The target is a DUF4864 domain-containing protein from Rhodobacterales.

Target sequence: MLSLTAVLSGSATLSAVMAMAQEDRGAAIRSVIDRQLEAFRAGDLPRAYGFVSRRIRGQLHSPQLFAQLMLTGFPMVWDPKRVTFLPLRQDGGATRQRVLIRDAGGQTHVLEYDMADAGGTWQIDGVRTLPAVGLGLHRAARAE

Starting nanobody, numbered sequentially along the chain: EVQLVESGGGLVQAGGSLRLSCVASGITISGRMMAWYRQPPGNERDWVATINGSDTYYADSVKGRFTVSRDNAKNTLYLQMNSLEPEDTATYYCWDKQAGIWGQGTLVTVSS

Modelled complex:
């Protein structure tokens, strides 16, 4: 919801609208990732797969293969006990979202999501794990 | 070798009930995340219900009519299906997340 309350300064009004648009983008990206994690937690594989970009779905063409890859490479997404979003990043034209996931065993993992805007709908276009130590998160990595 | 074997499918009249069983071997099912899926004729496999520890989750289309449960002593996962509709006609599959395996399925046909 945008407030268009009369602001006497045009520059301040434009800055506020741009900041709200940036916050809305961040919220939309976080919502996509949250909803996919909910789908994994529920075991709803077609729904979890549906948040993945058309490019990746075209390569996999199977929720079953997708689930196998996610189980093997990203077991922490299936029962996340705590999810923390780090600041949204722009890396050379790529939109990336880092997420801390504390798994059922108490270990914290750092995941980095590549996000693609497909006509106003954000989709997950990739994911990788990052070493927590290199990000200054070593206490979280020790939690077991 | 890990194996999941479904049974209990058959032909049933609309409004009727069936209980499906999924007997596991090679794993102990207690506490594991396991699910039921179904594949209607000519369609993709859809999620039905999941049990993870003591938590249960249901697709909207079956909520209130189907119940997933397990009997740890028999190493068996169940799906109780009540108030069956022709749209529930499908091959039902059992899935175990940790092993990444599926059973061979059991066919449920609901006639009007």
């Amino acid at each position: 919801m945008l407030s268009l309350t009369a602001v006497l300064s045009g520059s301040a009004t434009l800055s506020a609208v741009m900041a709200m648009a940036q916050e809305d983008r961040g919220a939309a990206i976080r919502s996509v990732i949250d909803r996919q994690l909910e789908a994994f937690r529920a075991g709803d594989l077609p729904r979890a797969y549906g948040f993945v970009s058309r490019r990746i779905r075209g390569q996999l063409h199977s929720p079953q293969l997708f689930a196998q890859l996610m189980l093997t490479g990203f077991p922490m997404v299936w029962d996340p006990k705590r999810v923390t979003f780090l600041p949204l990043r722009q890396d050379g034209g790529a939109t990336r979202q880092r997420v801390l996931i504390r798994d059922a065993g108490g270990q914290t993992h750092v995941l980095e999501y590549d996000m693609a805007d497909a006509g106003g709908t954000w989709q997950i276009d990739g994911v990788r794990t990052l070493p927590a130590v290199g990000l200054g998160l070593h206490r979280a990595a020790r939690a077991e | 070798e890990v194996q999941l074997v479904e049974s209990g499918g058959g032909l049933v009249q609309a409004g009727g009930s069936l209980r499906l069983s999924c007997v596991a071997s090679g794993i102990t099912i207690s506490g594991r995340m396991m699910a039921w899926y179904r594949q209607p004729p000519g369609n993709e496999r859809d999620w039905v219900a999941t049990i993870n520890g003591s938590d249960t989750y249901y697709a909207d289309s079956v909520k209130g009519r189907f119940t997933v449960s397990r009997d740890n002593a028999k190493n068996t996962l169940y799906l109780q299906m009540n108030s069956l509709e022709p749209e529930d006609t499908a091959t039902y599959y059992c899935w175990d997340k940790q092993a990444g395996i599926w059973g061979q399925g059991t066919l449920v046909t609901v006639s009007s």

Every structure and outcome here is a computational prediction, not a measurement.

Trial 1. Could T50N in the binder's CDR2, together with G100F in CDR3, weaken the interaction with the target?

Result: Yes, it likely weakens it a great deal. In the starting binder, T50 rests against target A42 and hydrogen-bonds to its backbone, while G100 only grazes target L71. The variant cannot be placed reliably on the target, and this trial alone cannot say which substitution is responsible. The starting design remains the current lead.

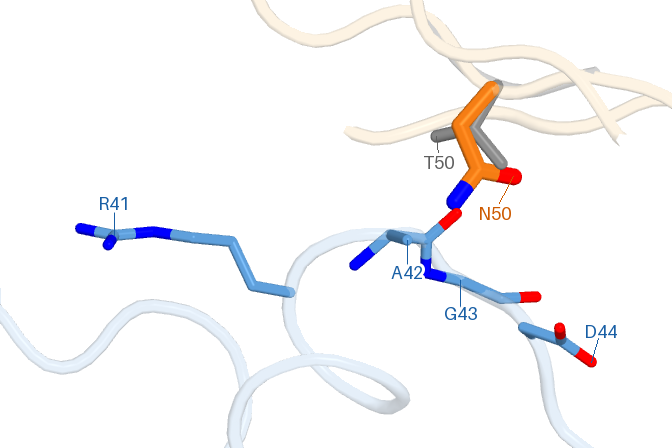
T50N laid onto the earlier pose near target R41, A42, G43 and D44, with the old side chain gray, the new one orange and target residues blue. These views use one predicted model apiece and draw its polar contacts as dashes; the text counts only contacts that most of the models share.

Trial 2. Would ordering T50N with Y57R, both in CDR2, give me a better binder than I have now?

Result: No, the prediction is a far worse binder. Binder T50 and Y57 both lean on target A42, and with both replaced, no dependable binding position emerges. Suspicion falls on T50N, which the trials so far share.

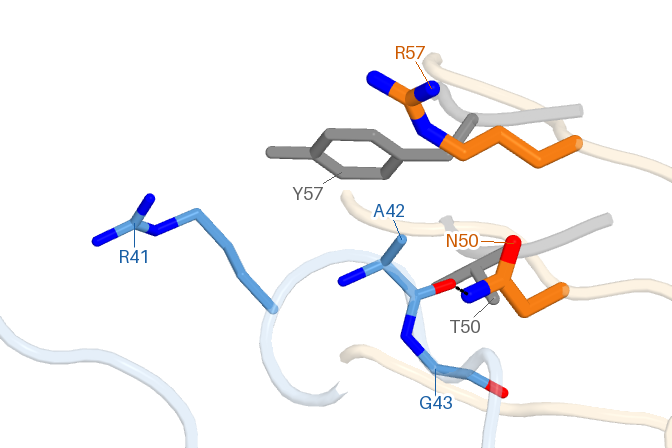
T50N and Y57R, with target R41, A42 and G43.

Trial 3. In short, what is the expected effect of T50N alone?

Result: It is expected to diminish binding sharply. This substitution is enough to leave the binder without a convincing position. Asparagine can still hydrogen-bond, but it lacks threonine's methyl group and reaches farther, so it may fit poorly against target A42 in this design.

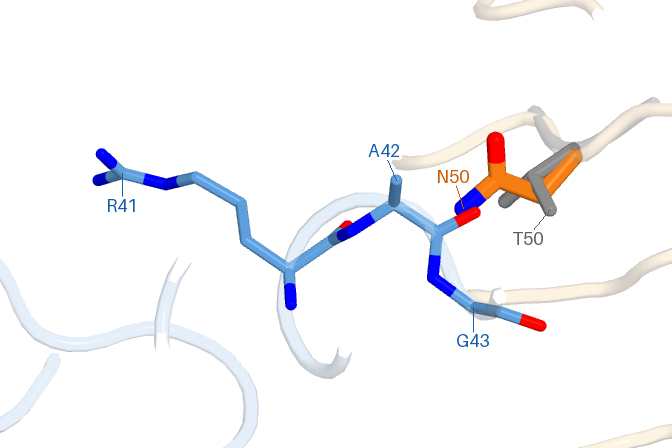
T50N laid onto the earlier pose, beside target R41, A42 and G43.

Trial 4. What is the net effect of giving the current lead S54G in CDR2 and G100F in CDR3?

Result: A net gain in predicted binding. Glycine at binder position 100 had no side chain to offer, whereas phenylalanine lays its ring against Q64, A67 and Q68 on a target helix. Binder position 54 makes no lasting contact before or after. The new packing is the likelier explanation, though the substitutions were not separated. Both carry forward into the current lead.

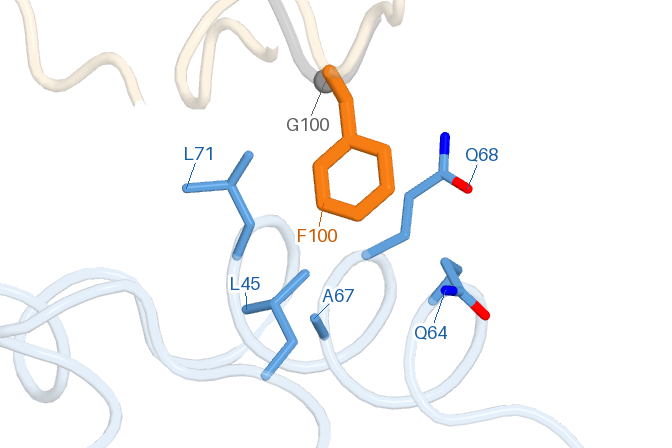
G100F, with target L45, Q64, A67, Q68 and L71.

Trial 5. Does Y57R, paired with Q98D in CDR3, make the binder stick better?

Result: Yes, it improves predicted binding. Binder R57 keeps tyrosine's contact with target A42, lies against target R41 and forms a salt bridge with target E38. That attraction may outweigh the cost of bringing a positive charge near R41. Binder position 98 just brushes target L71 either way, and binder W47 loses its contact with target G43. The pair shares the credit and joins the current lead.

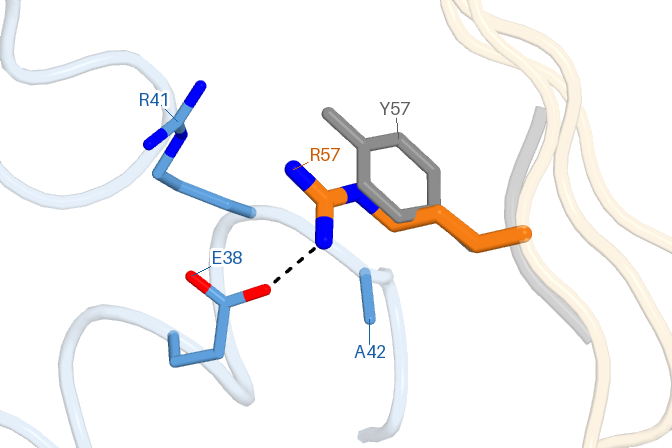
Y57R, with target E38, R41 and A42.

Trial 6. Could T50N weaken the interaction when made in this current lead?

Result: Unlikely; here it should strengthen it. Binder N50 keeps threonine's packing and backbone hydrogen bond at target A42, and also bonds to the backbone of target R41. Elsewhere, binder N52 gains a hydrogen bond to target D79, and binder W95 now touches target G43.

The same substitution fared very badly in the starting design, whether alone, with G100F or with Y57R. Perhaps the accumulated changes seat the binder so that the longer amide can reach the backbone comfortably. A substitution's value can depend on the rest of the sequence, and this time T50N is kept.

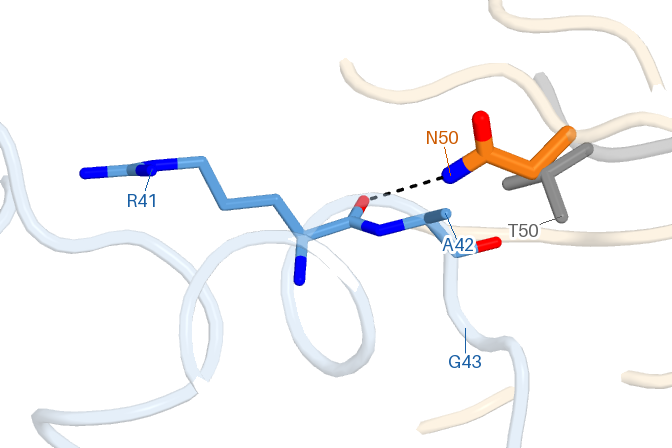
T50N, with target R41, A42 and G43.

Trial 7. Would ordering N50T with F100Y get me a better binder?

Result: No, it is predicted to be worse. Binder Y100 keeps the ring's contacts, which by now include target L45, and adds target L71 and a hydrogen bond to the backbone of target Q64. But T50 gives up the bond to target R41. Binder M33, W95 and W102 also stop packing against target W78, G43 and Q64, respectively, although binder W47 regains G43. Undoing the previous gain could explain the loss, so tyrosine's own effect is unclear.

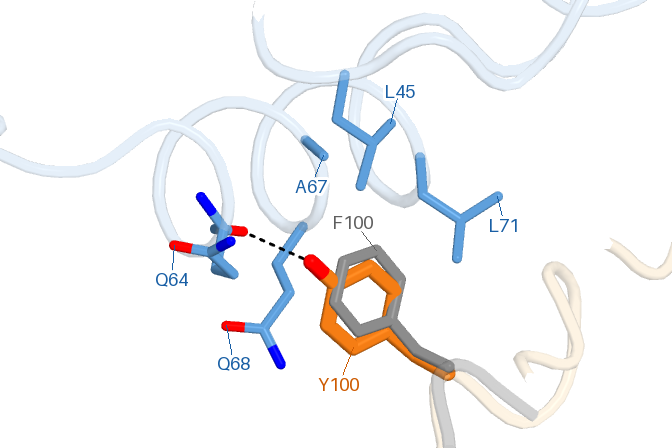
F100Y, with target L45, Q64, A67, Q68 and L71.

Trial 8. What effect should we expect from R57Y combined with F100L?

Result: Binding is expected to fall steeply. Tyrosine cannot make binder R57's salt bridge to target E38, and leucine lacks the flat ring that F100 sets against the target helix. Either loss could matter, but the variant has no trustworthy pose to inspect.

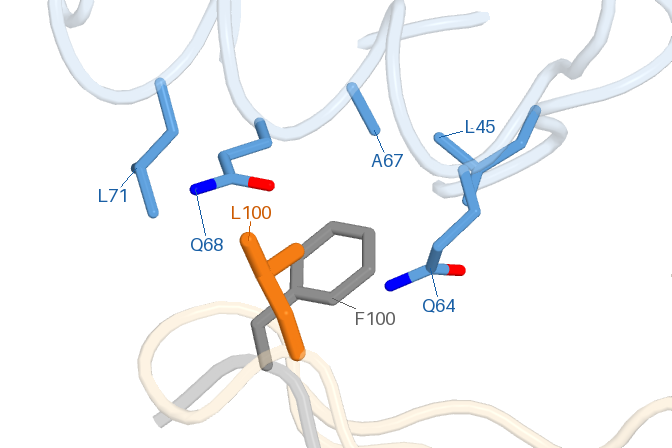
F100L, with target L45, Q64, A67, Q68 and L71.

Trial 9. What is the net effect when F100I is the only change to the current lead?

Result: A net loss in modelled binding. Isoleucine still meets target A67 and Q68 and picks up L71, but it lets go of L45 and Q64. Binder K97 also loses its contact with target L71. Being hydrophobic is apparently not enough here, as a short, branched side chain covers a different patch from the ring.

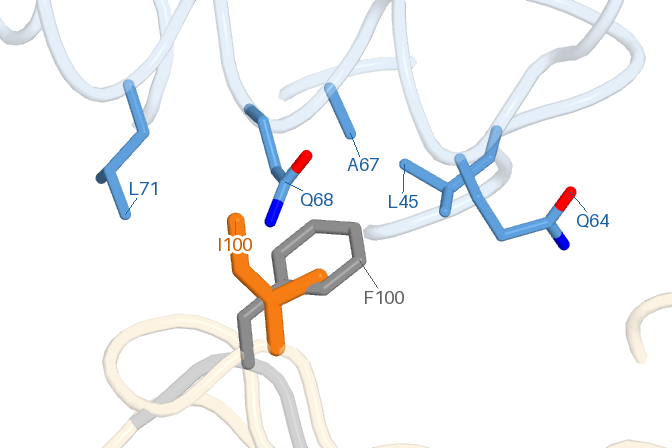
F100I, with target L45, Q64, A67, Q68 and L71.

Trial 10. Do R57H and D98L help the binder hold on to the target?

Result: No, they make predicted binding much worse, with no reliable placement. Histidine is shorter than arginine and mostly uncharged, so it is probably a poor partner for target E38. Leucine puts a greasy group at binder position 98, which hardly reached target L71. Their separate effects are unknown.

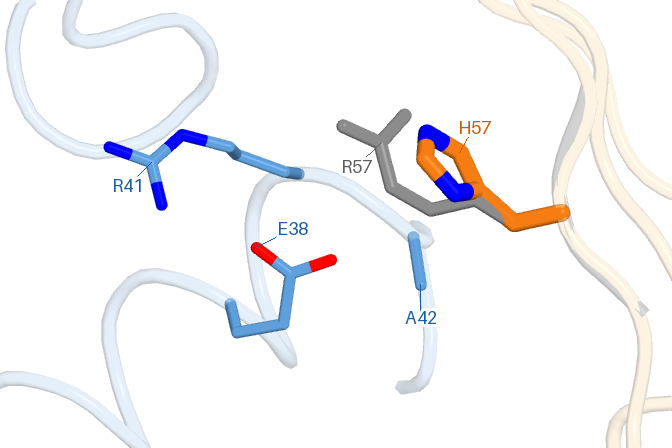
R57H laid onto the earlier pose, beside target E38, R41 and A42.

Trial 11. Could R57F together with F100W weaken the interaction?

Result: Yes, it likely weakens it severely, and the binder docks differently. Binder F57 has no lasting contact where arginine engaged target E38, R41 and A42. W100 leaves phenylalanine's site for target I56, L69, M70, F74 and V127. That hydrophobic patch looks like good company for tryptophan, yet appealing local contacts need not add up to a better interface.

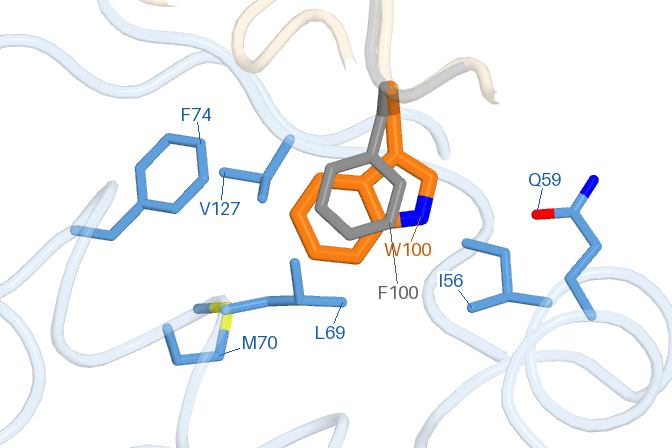
F100W with the old binder laid onto the new pose, near target I56, L69, M70, F74 and V127.

Trial 12. Would I get a better binder by ordering R57E along with W95A in CDR3?

Result: No, a far worse one is predicted, and it finds no clear position on the target. Glutamate would face target E38 with a like charge, while alanine removes the broad ring that binder W95 rests on target G43 and L45. Both are plausible causes.

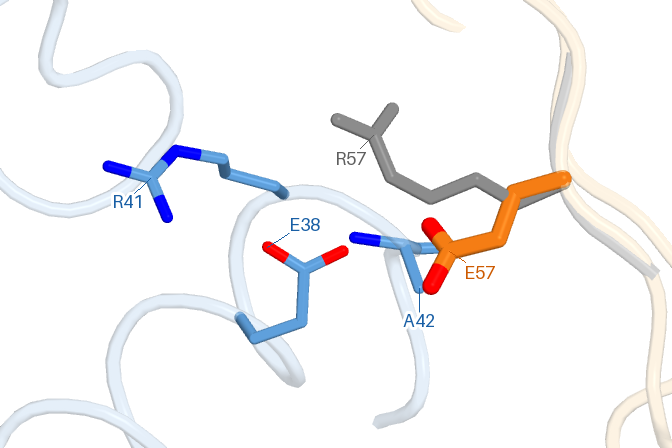
R57E laid onto the earlier pose, beside target E38, R41 and A42.

Trial 13. Briefly, what should W95G do to binding?

Result: It is expected to diminish it greatly. Even with binder R57 intact, removing this side chain leaves no credible pose. Tryptophan probably fills important space against target G43 and L45, and glycine may also loosen the base of CDR3.

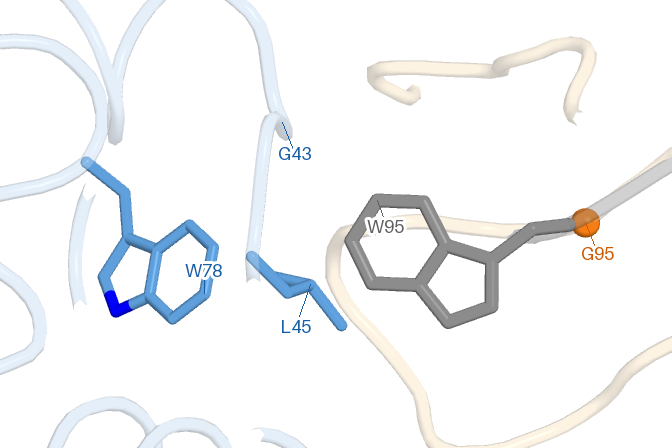
W95G laid onto the earlier pose, beside target G43, L45 and W78.

Trial 14. On balance, what happens when the current lead takes on N50W?

Result: A large net loss in predicted binding. The binder moves to a different pose, where W50 touches target T72 and asparagine's hydrogen bonds to the backbone of target R41 and A42 are gone. The original site likely has too little room for so large a ring.

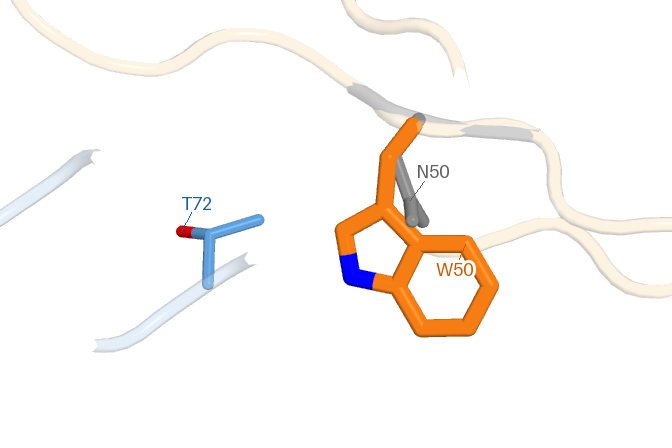
N50W with the old binder laid onto the new pose, near target T72.

Trial 15. Does the binder stick better with K97S and F100V, both in CDR3?

Result: No, computed binding is far worse, and the placement becomes uncertain. Binder K97 lay against target L71 and W78, presumably using its long hydrocarbon stem, while F100 covered target L45, Q64, A67 and Q68. Shortening both would remove much of this packing, though neither can be blamed alone.

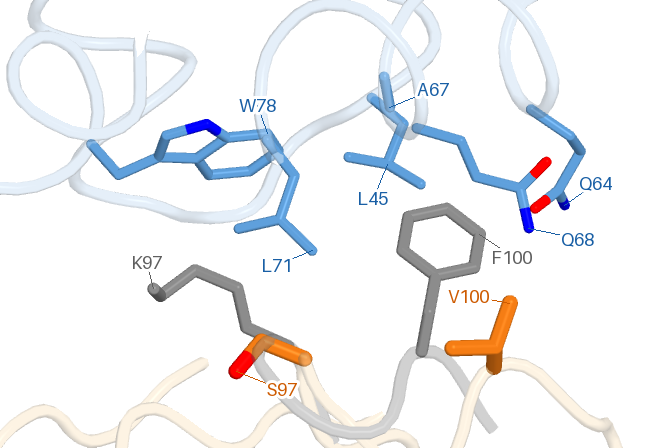
K97S and F100V laid onto the earlier pose, beside target L45, Q64, A67, Q68, L71 and W78.

Trial 16. Could F100W by itself weaken the interaction?

Result: Yes, likely by a wide margin. The pose shifts, and binder W100 again settles against target I56, L69, M70, F74 and V127. Binder Y37, W95 and K97 lose their packing against target P46, G43 and L71, respectively. Tryptophan seems too bulky for phenylalanine's place, and accommodating it disturbs the wider interface.

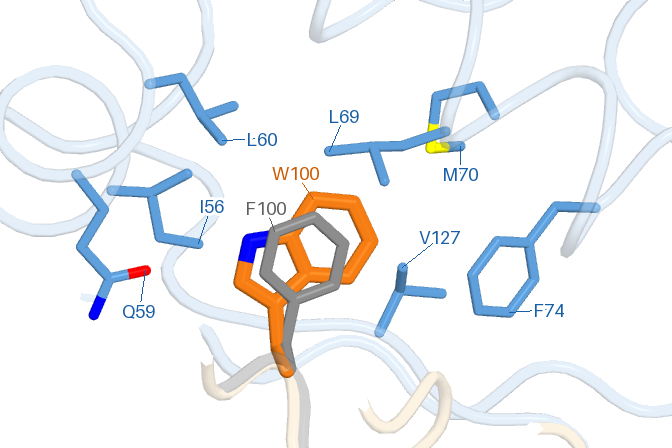
F100W with the old binder laid onto the new pose, near target I56, L69, M70, F74 and V127.

Trial 17. Would ordering W95V with F100T improve on the binder I have?

Result: No, it is predicted to bind far worse, with no well-defined pose. Small, branched side chains replace the binder rings that both touched target L45. They probably cannot fill the same space, in keeping with the separate losses from W95G and F100I.

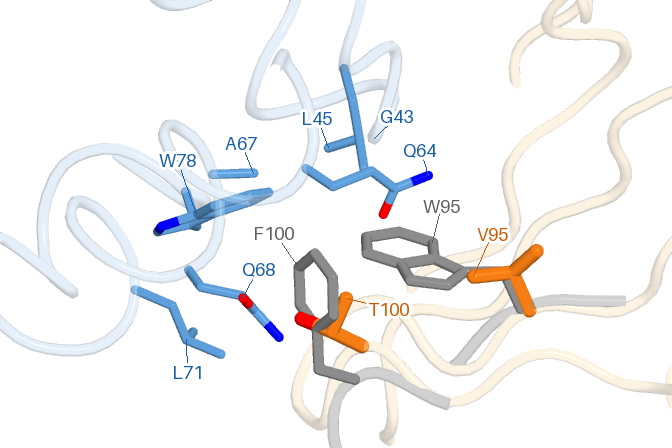
W95V and F100T laid onto the earlier pose, beside target G43, L45, Q64, A67, Q68, L71 and W78.

Trial 18. What is the expected effect of N50F on binding?

Result: It is expected to diminish binding sharply. The binder sits differently, and F50 makes no sustained contact with the target. Phenylalanine's side chain cannot hydrogen-bond to the backbone of target R41 and A42, and, like tryptophan, it is probably too large here.

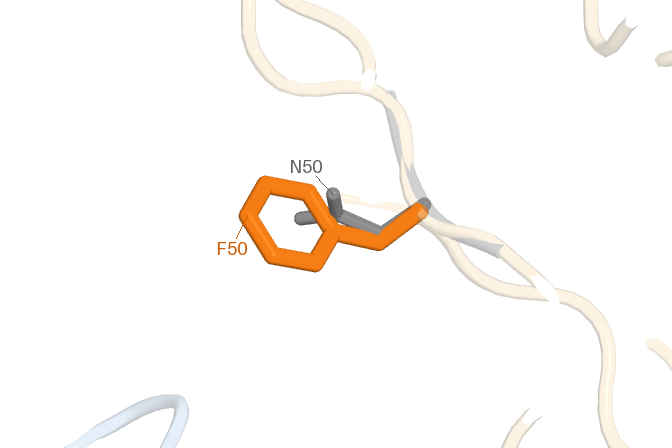
N50F with the old binder laid onto the new pose, with no target residue close enough to draw.

The best design overall comes from trial 6 and carries T50N, S54G, Y57R, Q98D and G100F. It is predicted to bind far better than the starting nanobody, with a confidently modelled interface.

Final sequence: EVQLVESGGGLVQAGGSLRLSCVASGITISGRMMAWYRQPPGNERDWVANINGGDTRYADSVKGRFTVSRDNAKNTLYLQMNSLEPEDTATYYCWDKDAFIWGQGTLVTVSS

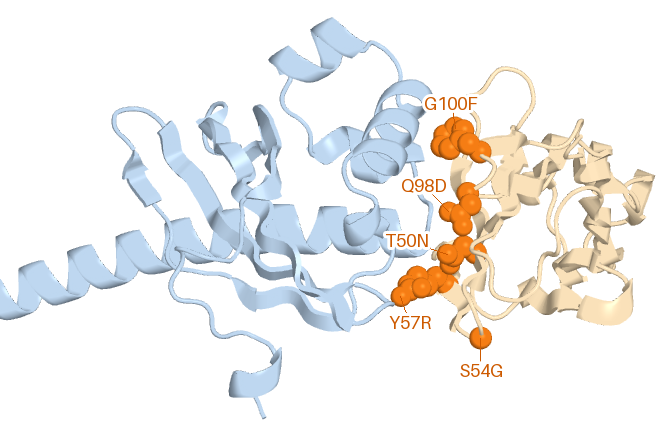
The whole final complex, with the target pale blue, the binder pale orange and side chains that differ from the start as orange spheres.

So what does this target want from a binder? Around target E38 to A42, the predictions favor polar partners in CDR2: arginine at binder position 57 to reach E38, and asparagine at 50 to hydrogen-bond to the backbone. Asparagine beat threonine only once the other four substitutions were present. Every variant that gave up R57 fared worse, though each carried another change too.

Across target L45, the Q64 to L71 helical face and W78, the predictions favor well-sized packing from CDR3: tryptophan at 95, phenylalanine at 100 and possibly a long side chain at 97. Tyrosine at 100 remains unresolved, as do the contributions of G54 and D98. In the binder's framework, Y37 hydrogen-bonds to the target backbone at G43 and L45, W47 does so at A42, and W102 bonds to target Q64, although none of these binder residues was varied.

The predictions argue against large rings at binder position 50, stripping the side chain from 95, and isoleucine or tryptophan at 100. They also suggest keeping the positive charge at 57. Throughout, they favor side chains that fit the existing pose over those that simply add hydrophobic bulk.